Shaping a minibinder against a Streptomyces anti-anti-sigma factor

The starting design is a 67-residue minibinder that lays its third strand alongside a strand of its target, an anti-anti-sigma factor from Streptomyces.

Target sequence: MPFRLTLILHDAPHCTRRCLLLAMPGEIDLANYEELYAEMRAAVDALHARIDSLVLDFTGTAFMDSRGARLVSATREYAVRSGVAVRLAAGGTPETGGVALRVITLTGIRRDVPVYGTVLEAVEGVDELGLELGDAGGW

Starting binder sequence: MRVKIFKNYYEIEKEDGDIVVVGKDIKKGKRVREILKSAIPRGLENGTPVIDPSEELRERILKVINR

Computed backbone of the complex, before any changes:
């Protein structure tokens, strides 16, 4: 498994449904891109009836390229067919420096997929409102 | 190829428009830093240091980032 899977079944105020959390690897490149995509599709196939959202946790990712952004887009397109929304946790840590967030921003993915600073925020995100940060309490 | 030097990572834009972002504290980032020691900075873009590597340095960087 190129990543860890966590099934979260809870009723959060902003996530009225169930989530699957995928902790992405520290490096995303040509060597693992196709395996990551295949495993994400397999997880959606196995669990779509039990979840409403897929949370991709990039907070530990310290190497990423434009293929990683295309991976997010491809995964979202696949997951939406089964009624599964995709959200991202991509804030930086001292170790990662915000690498994934930079790639996600540069490629324009943020316009199509909600992006949060932390895993907790992404798991508890607002599916119905499409939360946008712009005030003092956003994240 | 264009390399922008941020506080915690390098942003590398290839000639074909593809972008690679690599953290400074991982093995690949440290390798990029060593290669860039022999580069002449182009200057700043919006306060961010920019290097346009020579052909030799470009090939060395591509080898590190799996191009």
């Amino acid at each position: 498994m190129p990543f860890r899977l966590t099934l979260i079944l809870h009723d959060a105020p902003h996530c009225t449904r169930r989530c699957l959390l995928l902790a992405m690897p520290g490096e995303i490149d040509l060597a693992n891109y196709e395996e990551l995509y295949a495993e994400m599709r397999a997880a959606v196939d196995a669990l779509h009836a039990r979840i409403d959202s897929l949370v991709l946790d990039f907070t530990g990712t310290a190497f990423m390229d434009s293929r990683g952004a295309r991976l997010v887009s491809a995964t979202r397109e696949y997951a939406v067919r089964s009624g599964v929304a995709v959200r991202l946790a991509a804030g930086g840590t001292p170790e990662t420096g915000g690498v994934a967030l930079r790639v996600i921003t540069l490629t324009g993915i943020r316009r199509d997929v909600p992006v949060y600073g932390t895993v907790l925020e992404a798991v508890e995100g607002v599916d119905e409102l499409g939360l946008e940060l712009g005030d003092a309490g956003g994240w | 190829m264009r390399v922008k030097i941020f506080k915690n990572y390098y942003e590398i834009e290839k000639e074909d428009g593809d972008i690679v972002v690599v953290g400074k504290d991982i093995k690949k980032g440290k390798r990029v830093r060593e290669i860039l020691k022999s580069a002449i900075p182009r200057g700043l873009e919006n306060g961010t240091p920019v290097i346009d590597p020579s052909e030799e340095l470009r090939e060395r960087i591509l080898k590190v980032i799996n191009r």

Binder residues Ile19, Val21 and Gly23 form backbone hydrogen bonds with target Ser66, Met64 and Ala62, respectively. Around this pairing, one group of binder side chains meets the target helix bearing Val99, Arg102, Val103 and Leu106, while another gathers at target Phe63, near the acidic Glu27 and Asp29.

All structures and effects on binding here are computed from a model's assessment of the interface, not measured. Each round makes one replacement in the parent, the best binder so far.

Round 1 makes Y9D in the second strand, where Tyr9 rests against target Gly97, Gly98, Val99 and Arg102. With Y9D, predicted affinity falls sharply. No reliable bound arrangement emerges, probably because a short, charged side chain cannot cover the surface that the ring did.

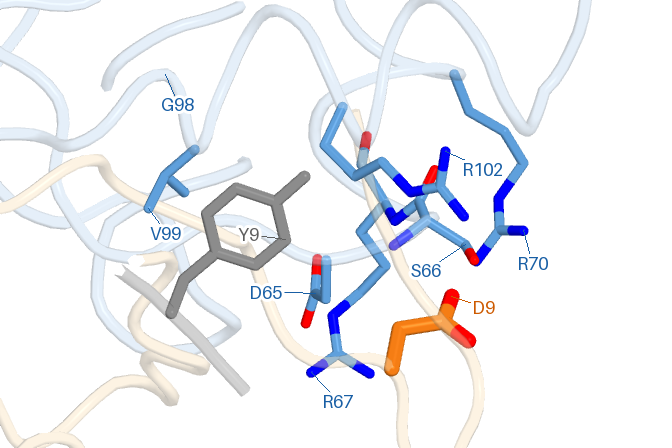
Y9D is overlaid on the parent's pose near target Gly98, Val99 and Arg102, with the old side chain gray, the new one orange and target residues blue. Dashes in these pictures mark polar contacts in a single prediction; the description keeps to bonds found in a majority of the models.

Round 2 tries V21I. Binder Val21 nestles against target Val99, Arg102 and Val103. With V21I in place, modelled binding is weaker than the parent's. Ile21 keeps the same contacts, but binder Tyr9 loses target Gly98, suggesting that the extra carbon disturbs a close fit.

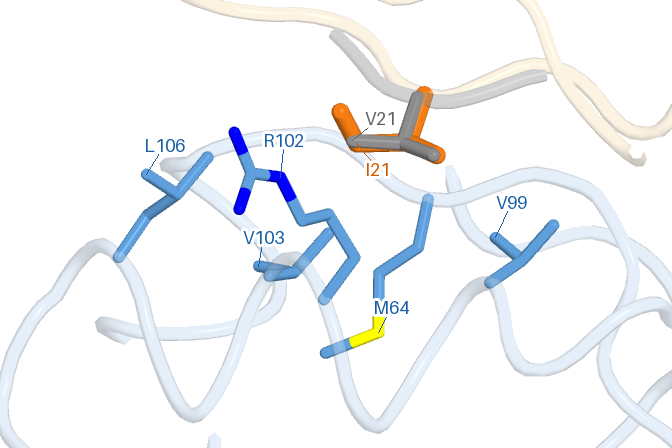
V21I is shown with target Met64, Val99, Arg102 and Val103.

Round 3 makes N8L in a binder loop, where Asn8 touches target Gly97. Introducing N8L is expected to lower binding. Leucine still reaches Gly97, while binder Tyr9 again loses target Gly98. Asparagine may suit the loop's shape better, though the contacts do not establish this.

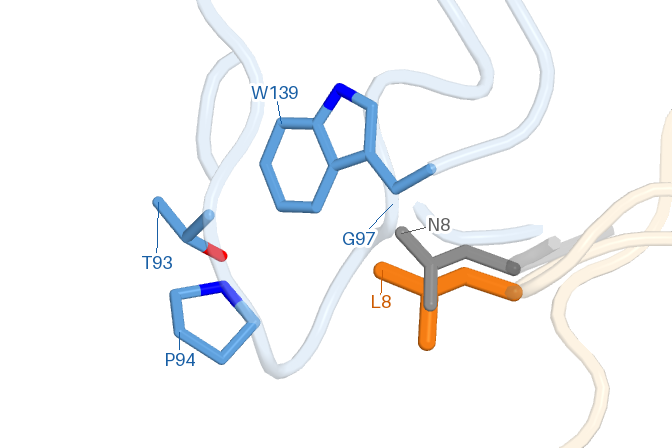
N8L is shown near target Pro94 and Gly97.

Round 4 tests G23D. Binder Gly23 pairs through its backbone with target Ala62. Carrying G23D, the binder forms a predicted interaction stronger than the parent's, and the replacement is kept. Asp23 preserves the hydrogen bond and also leans against Ala62. The added contact may help, as may a strand made less flexible by losing glycine.

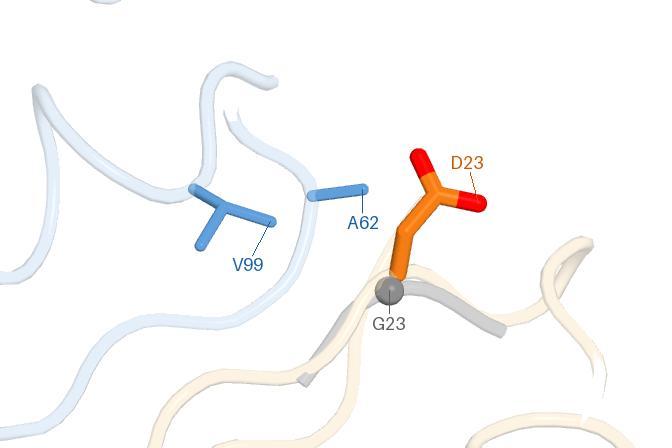
G23D is shown with target Ala62 and Val99.

Round 5 applies V21I to the new parent, whose Val21 still meets target Val99, Arg102 and Val103. With this replacement, computed affinity drops steeply. The binder cannot be placed with confidence, which again suggests little spare room against the target helix.

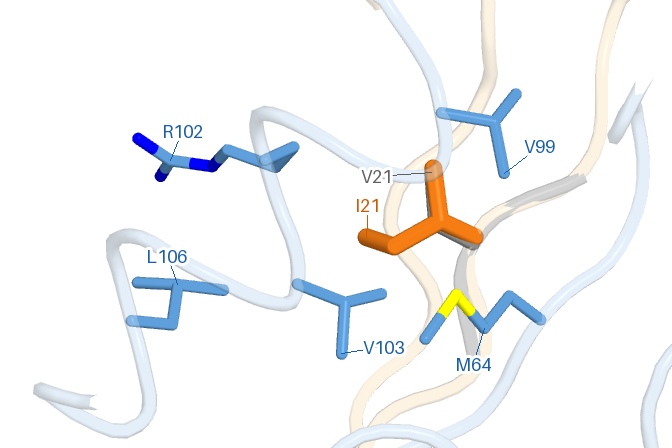
V21I is shown beside target Val99, Arg102, Val103 and Leu106.

Round 6 makes E11I in the second strand. Binder Glu11 forms a salt bridge with target Arg102 and touches Leu106. With E11I in place, predicted binding is far weaker than the parent's. There is no dependable complex to inspect, but isoleucine cannot pair with arginine's charge, and that loss is the likely cause.

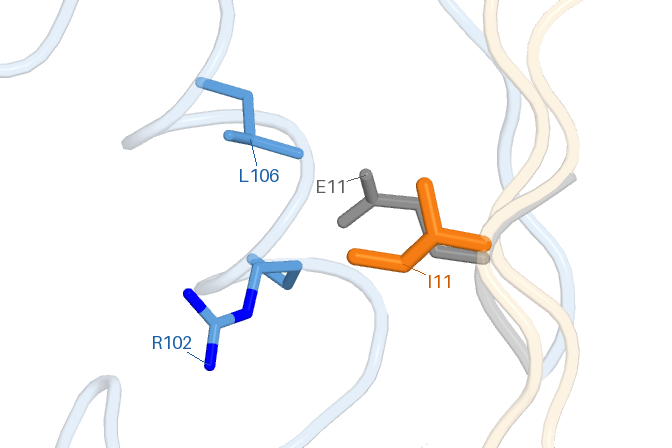
E11I is shown with target Arg102 and Leu106.

Round 7 tries I19V. Binder Ile19 hydrogen bonds to target Ser66 and lies against Leu106. Introducing I19V is predicted to leave binding about the same, and the parent stays. Valine retains these contacts. The hydrogen bonds use the binder's backbone, and the smaller side chain apparently suffices for Leu106.

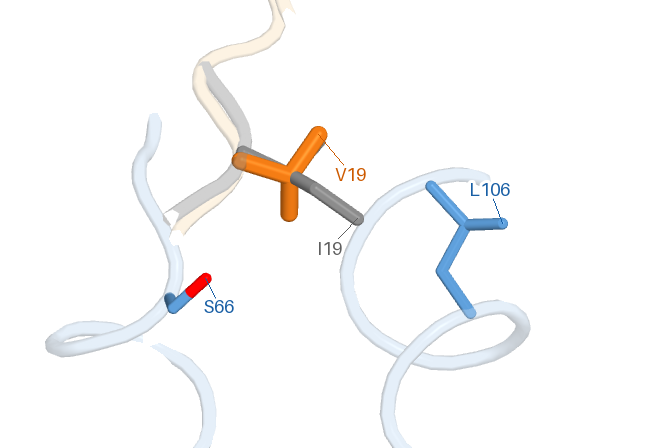
I19V is shown with target Ser66 and Leu106.

Round 8 tests F6I in a binder loop, where Phe6 lies against target Arg102. Carrying F6I, the binder makes a weaker modelled interaction than the parent. Ile6 finds no lasting contact, and binder Lys4 now sits near the likewise positive Arg102. A flat aromatic face probably suits arginine better than a branched aliphatic group does.

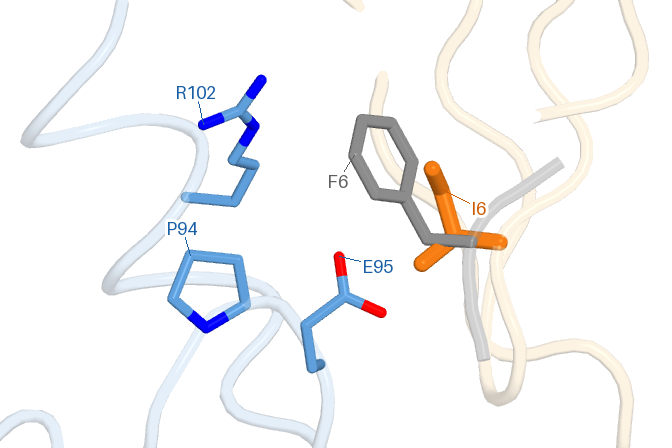
F6I is shown near target Pro94, Glu95 and Arg102.

Round 9 returns to Y9D, now alongside Asp23. The parent's Tyr9 covers target Gly97, Gly98, Val99 and Arg102. With Y9D, predicted affinity falls a long way. Once more no settled placement appears, so an acid near Arg102 seems a poor substitute for the ring.

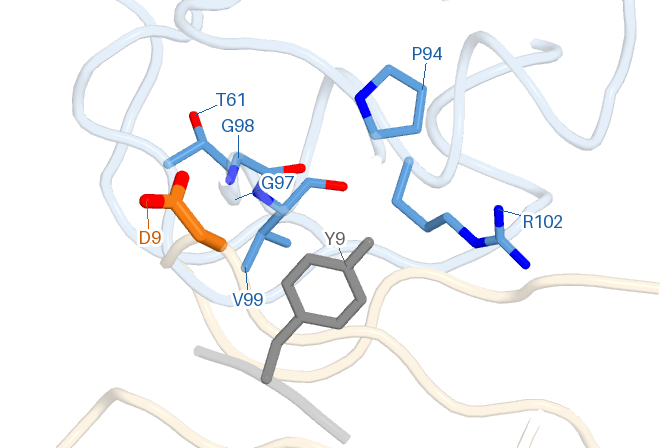
Y9D is overlaid on the parent's pose beside target Gly97, Gly98, Val99 and Arg102.

Round 10 makes V21A, at the binder valine facing target Val99, Arg102 and Val103. With V21A in place, computed binding is weaker than the parent's. Alanine keeps the backbone bond to Met64 and the contact with Val99 but loses Arg102 and Val103, while binder Lys4 approaches target Arg102. Alanine seems to underfill a space that isoleucine crowds.

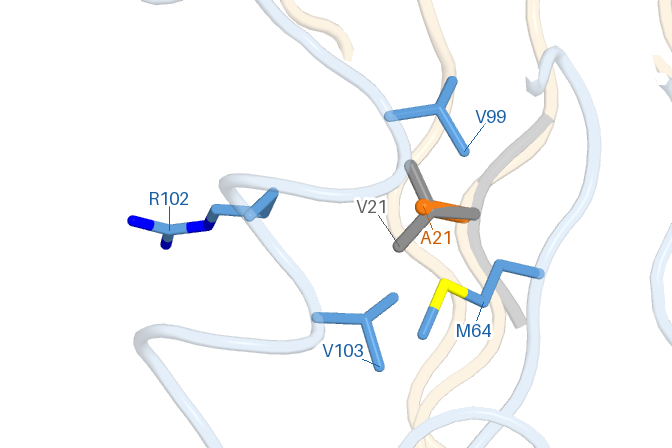
V21A is shown with target Met64, Val99, Arg102 and Val103.

Round 11 tries V22A in the third strand, where Val22 touches target Phe63. Introducing V22A raises predicted binding, and this variant becomes the parent. Ala22 still touches Phe63, and binder Ile26 now joins it, although binder Lys4 lies near target Arg102. The smaller side chain may let its neighbours close around the ring.

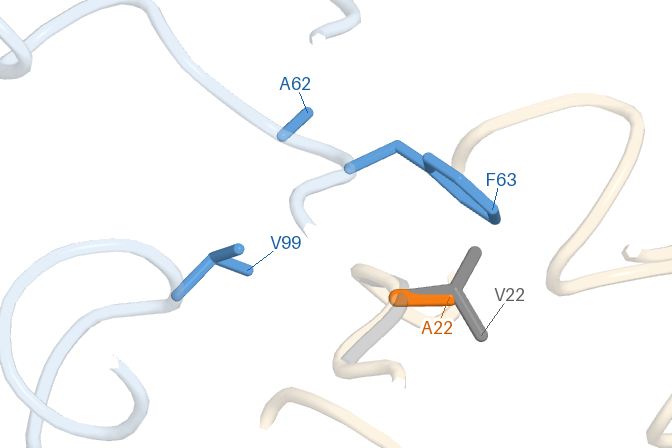
V22A is shown with target Ala62 and Phe63.

Round 12 tests Y9F. In this parent, Tyr9 contacts target Gly98, Val99 and Arg102. Carrying Y9F, the binder forms a computed interaction that roughly matches the parent's, so tyrosine stays. Phe9 contacts only Arg102, and binder Lys4 is no longer close to that residue. Set beside Y9D, this suggests that the ring matters more than the hydroxyl.

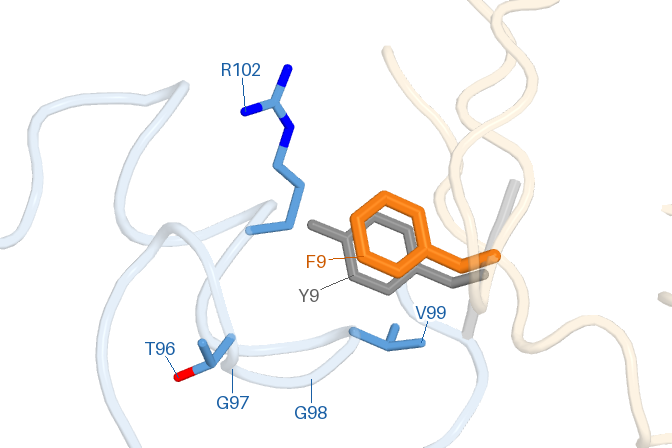
Y9F is shown with target Gly98, Val99 and Arg102.

Round 13 makes K28R in the binder's first helix. Lys28 forms salt bridges with target Glu27 and Asp29 and rests against Glu27 and Phe63. With K28R, predicted affinity rises, and the replacement is carried forward. Arg28 keeps the salt bridges and the Phe63 contact. No new partner explains the gain, though arginine's broad charged group may engage the acids with better geometry.

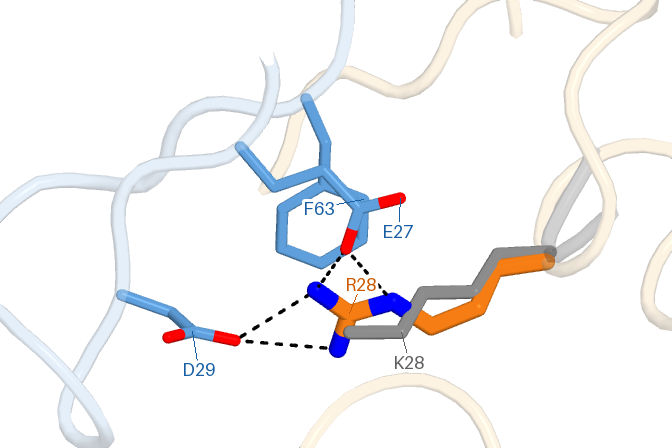
K28R is shown with target Glu27, Asp29 and Phe63.

Round 14 tries E11R, at the binder glutamate that pairs with target Arg102 and touches Leu106. With E11R in place, binding is expected to be weaker than the parent's. The binder docks differently, with Arg11 hydrogen bonding to target Thr6 and the backbone of Gly138. Trading attraction to Arg102 for repulsion plausibly disfavors the original arrangement.

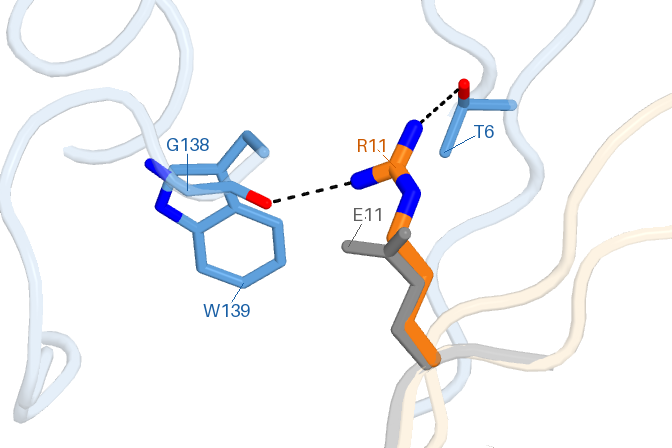
E11R is shown near target Thr6, Gly138 and Trp139, with the parent overlaid on the variant's pose.

Round 15 tests A22Y. Binder Ala22 sits against target Phe63. Introducing A22Y greatly lowers modelled binding. No trustworthy complex results, probably because tyrosine is too bulky for a position where alanine outperforms even valine.

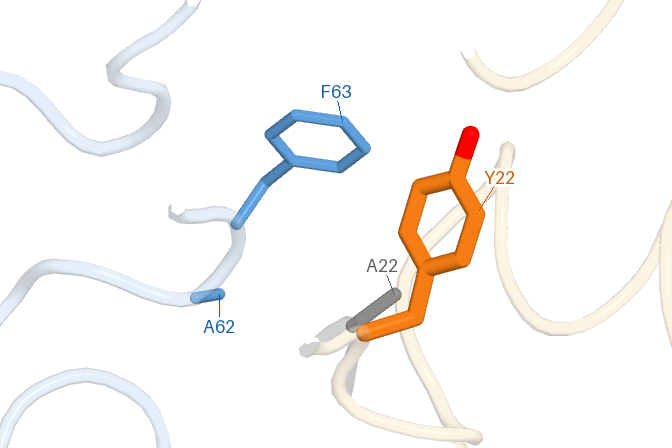
A22Y is shown with target Ala62 and Phe63.

Round 16 makes V20L in the third strand, where Val20 also touches target Phe63. Carrying V20L, the binder forms a predicted interaction weaker than the parent's. Leu20 reaches target Asp65 as well as Phe63, and binder Tyr9 regains target Gly97. These added contacts do not explain the decline, but valine's greater preference for strands might.

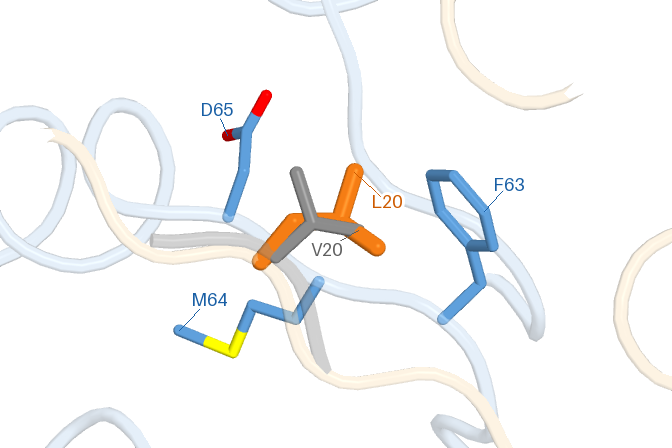
V20L is shown with target Phe63, Met64 and Asp65.

Round 17 tries V20R, replacing the same binder valine beside target Phe63. With V20R, computed affinity falls sharply. The binder's placement becomes uncertain. As with leucine, a longer side chain may fit poorly, and burying a charge could add a further cost.

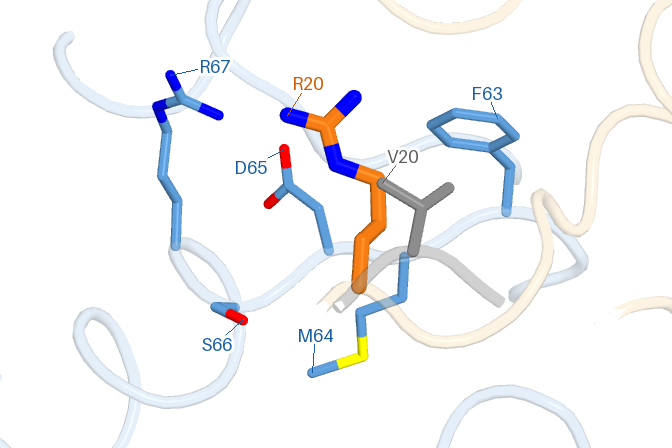
V20R is overlaid on the parent's pose near target Phe63, Met64 and Asp65.

The best design overall carries G23D, V22A and K28R. Its interface is modelled with confidence, and its predicted binding is far better than that of the starting design.

Final binder sequence: MRVKIFKNYYEIEKEDGDIVVADKDIKRGKRVREILKSAIPRGLENGTPVIDPSEELRERILKVINR

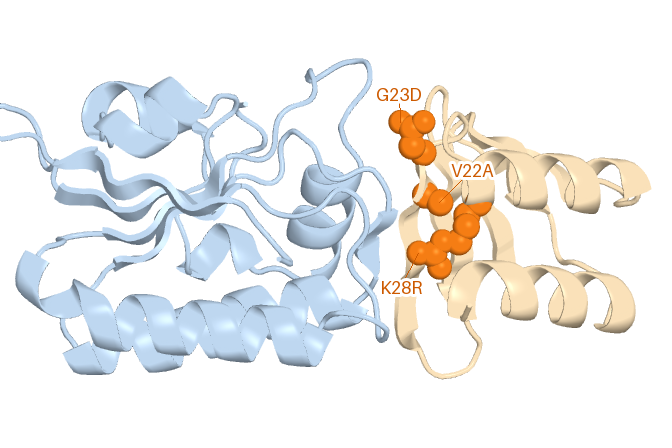
The final complex is shown with the target pale blue, the binder pale orange and the side chains that differ from the start as orange spheres.

For this target, the predictions favor a binder strand whose positions 19, 21 and 23 pair with the backbone of target Ser66, Met64 and Ala62. Isoleucine or valine serves at 19, valine beats both isoleucine and alanine at 21, and aspartate beats glycine at 23. Around target Arg102, they favor aromatic rings at binder positions 6 and 9 and glutamate at 11, with asparagine preferred to leucine in the loop at 8.

Against target Phe63, the favored binder side chains are compact, with valine at 20 and alanine at 22, joined by Ile26 and Ile65. Arginine at binder position 28 suits target Glu27 and Asp29. The final model also pairs binder Arg67 with those acids and binder Asp18 with target Arg70, although no round tests either position. Above all, the predictions argue against adding bulk at binder positions 20 to 22, exchanging the ring at 9 for a small acid, or removing the negative charge at 11.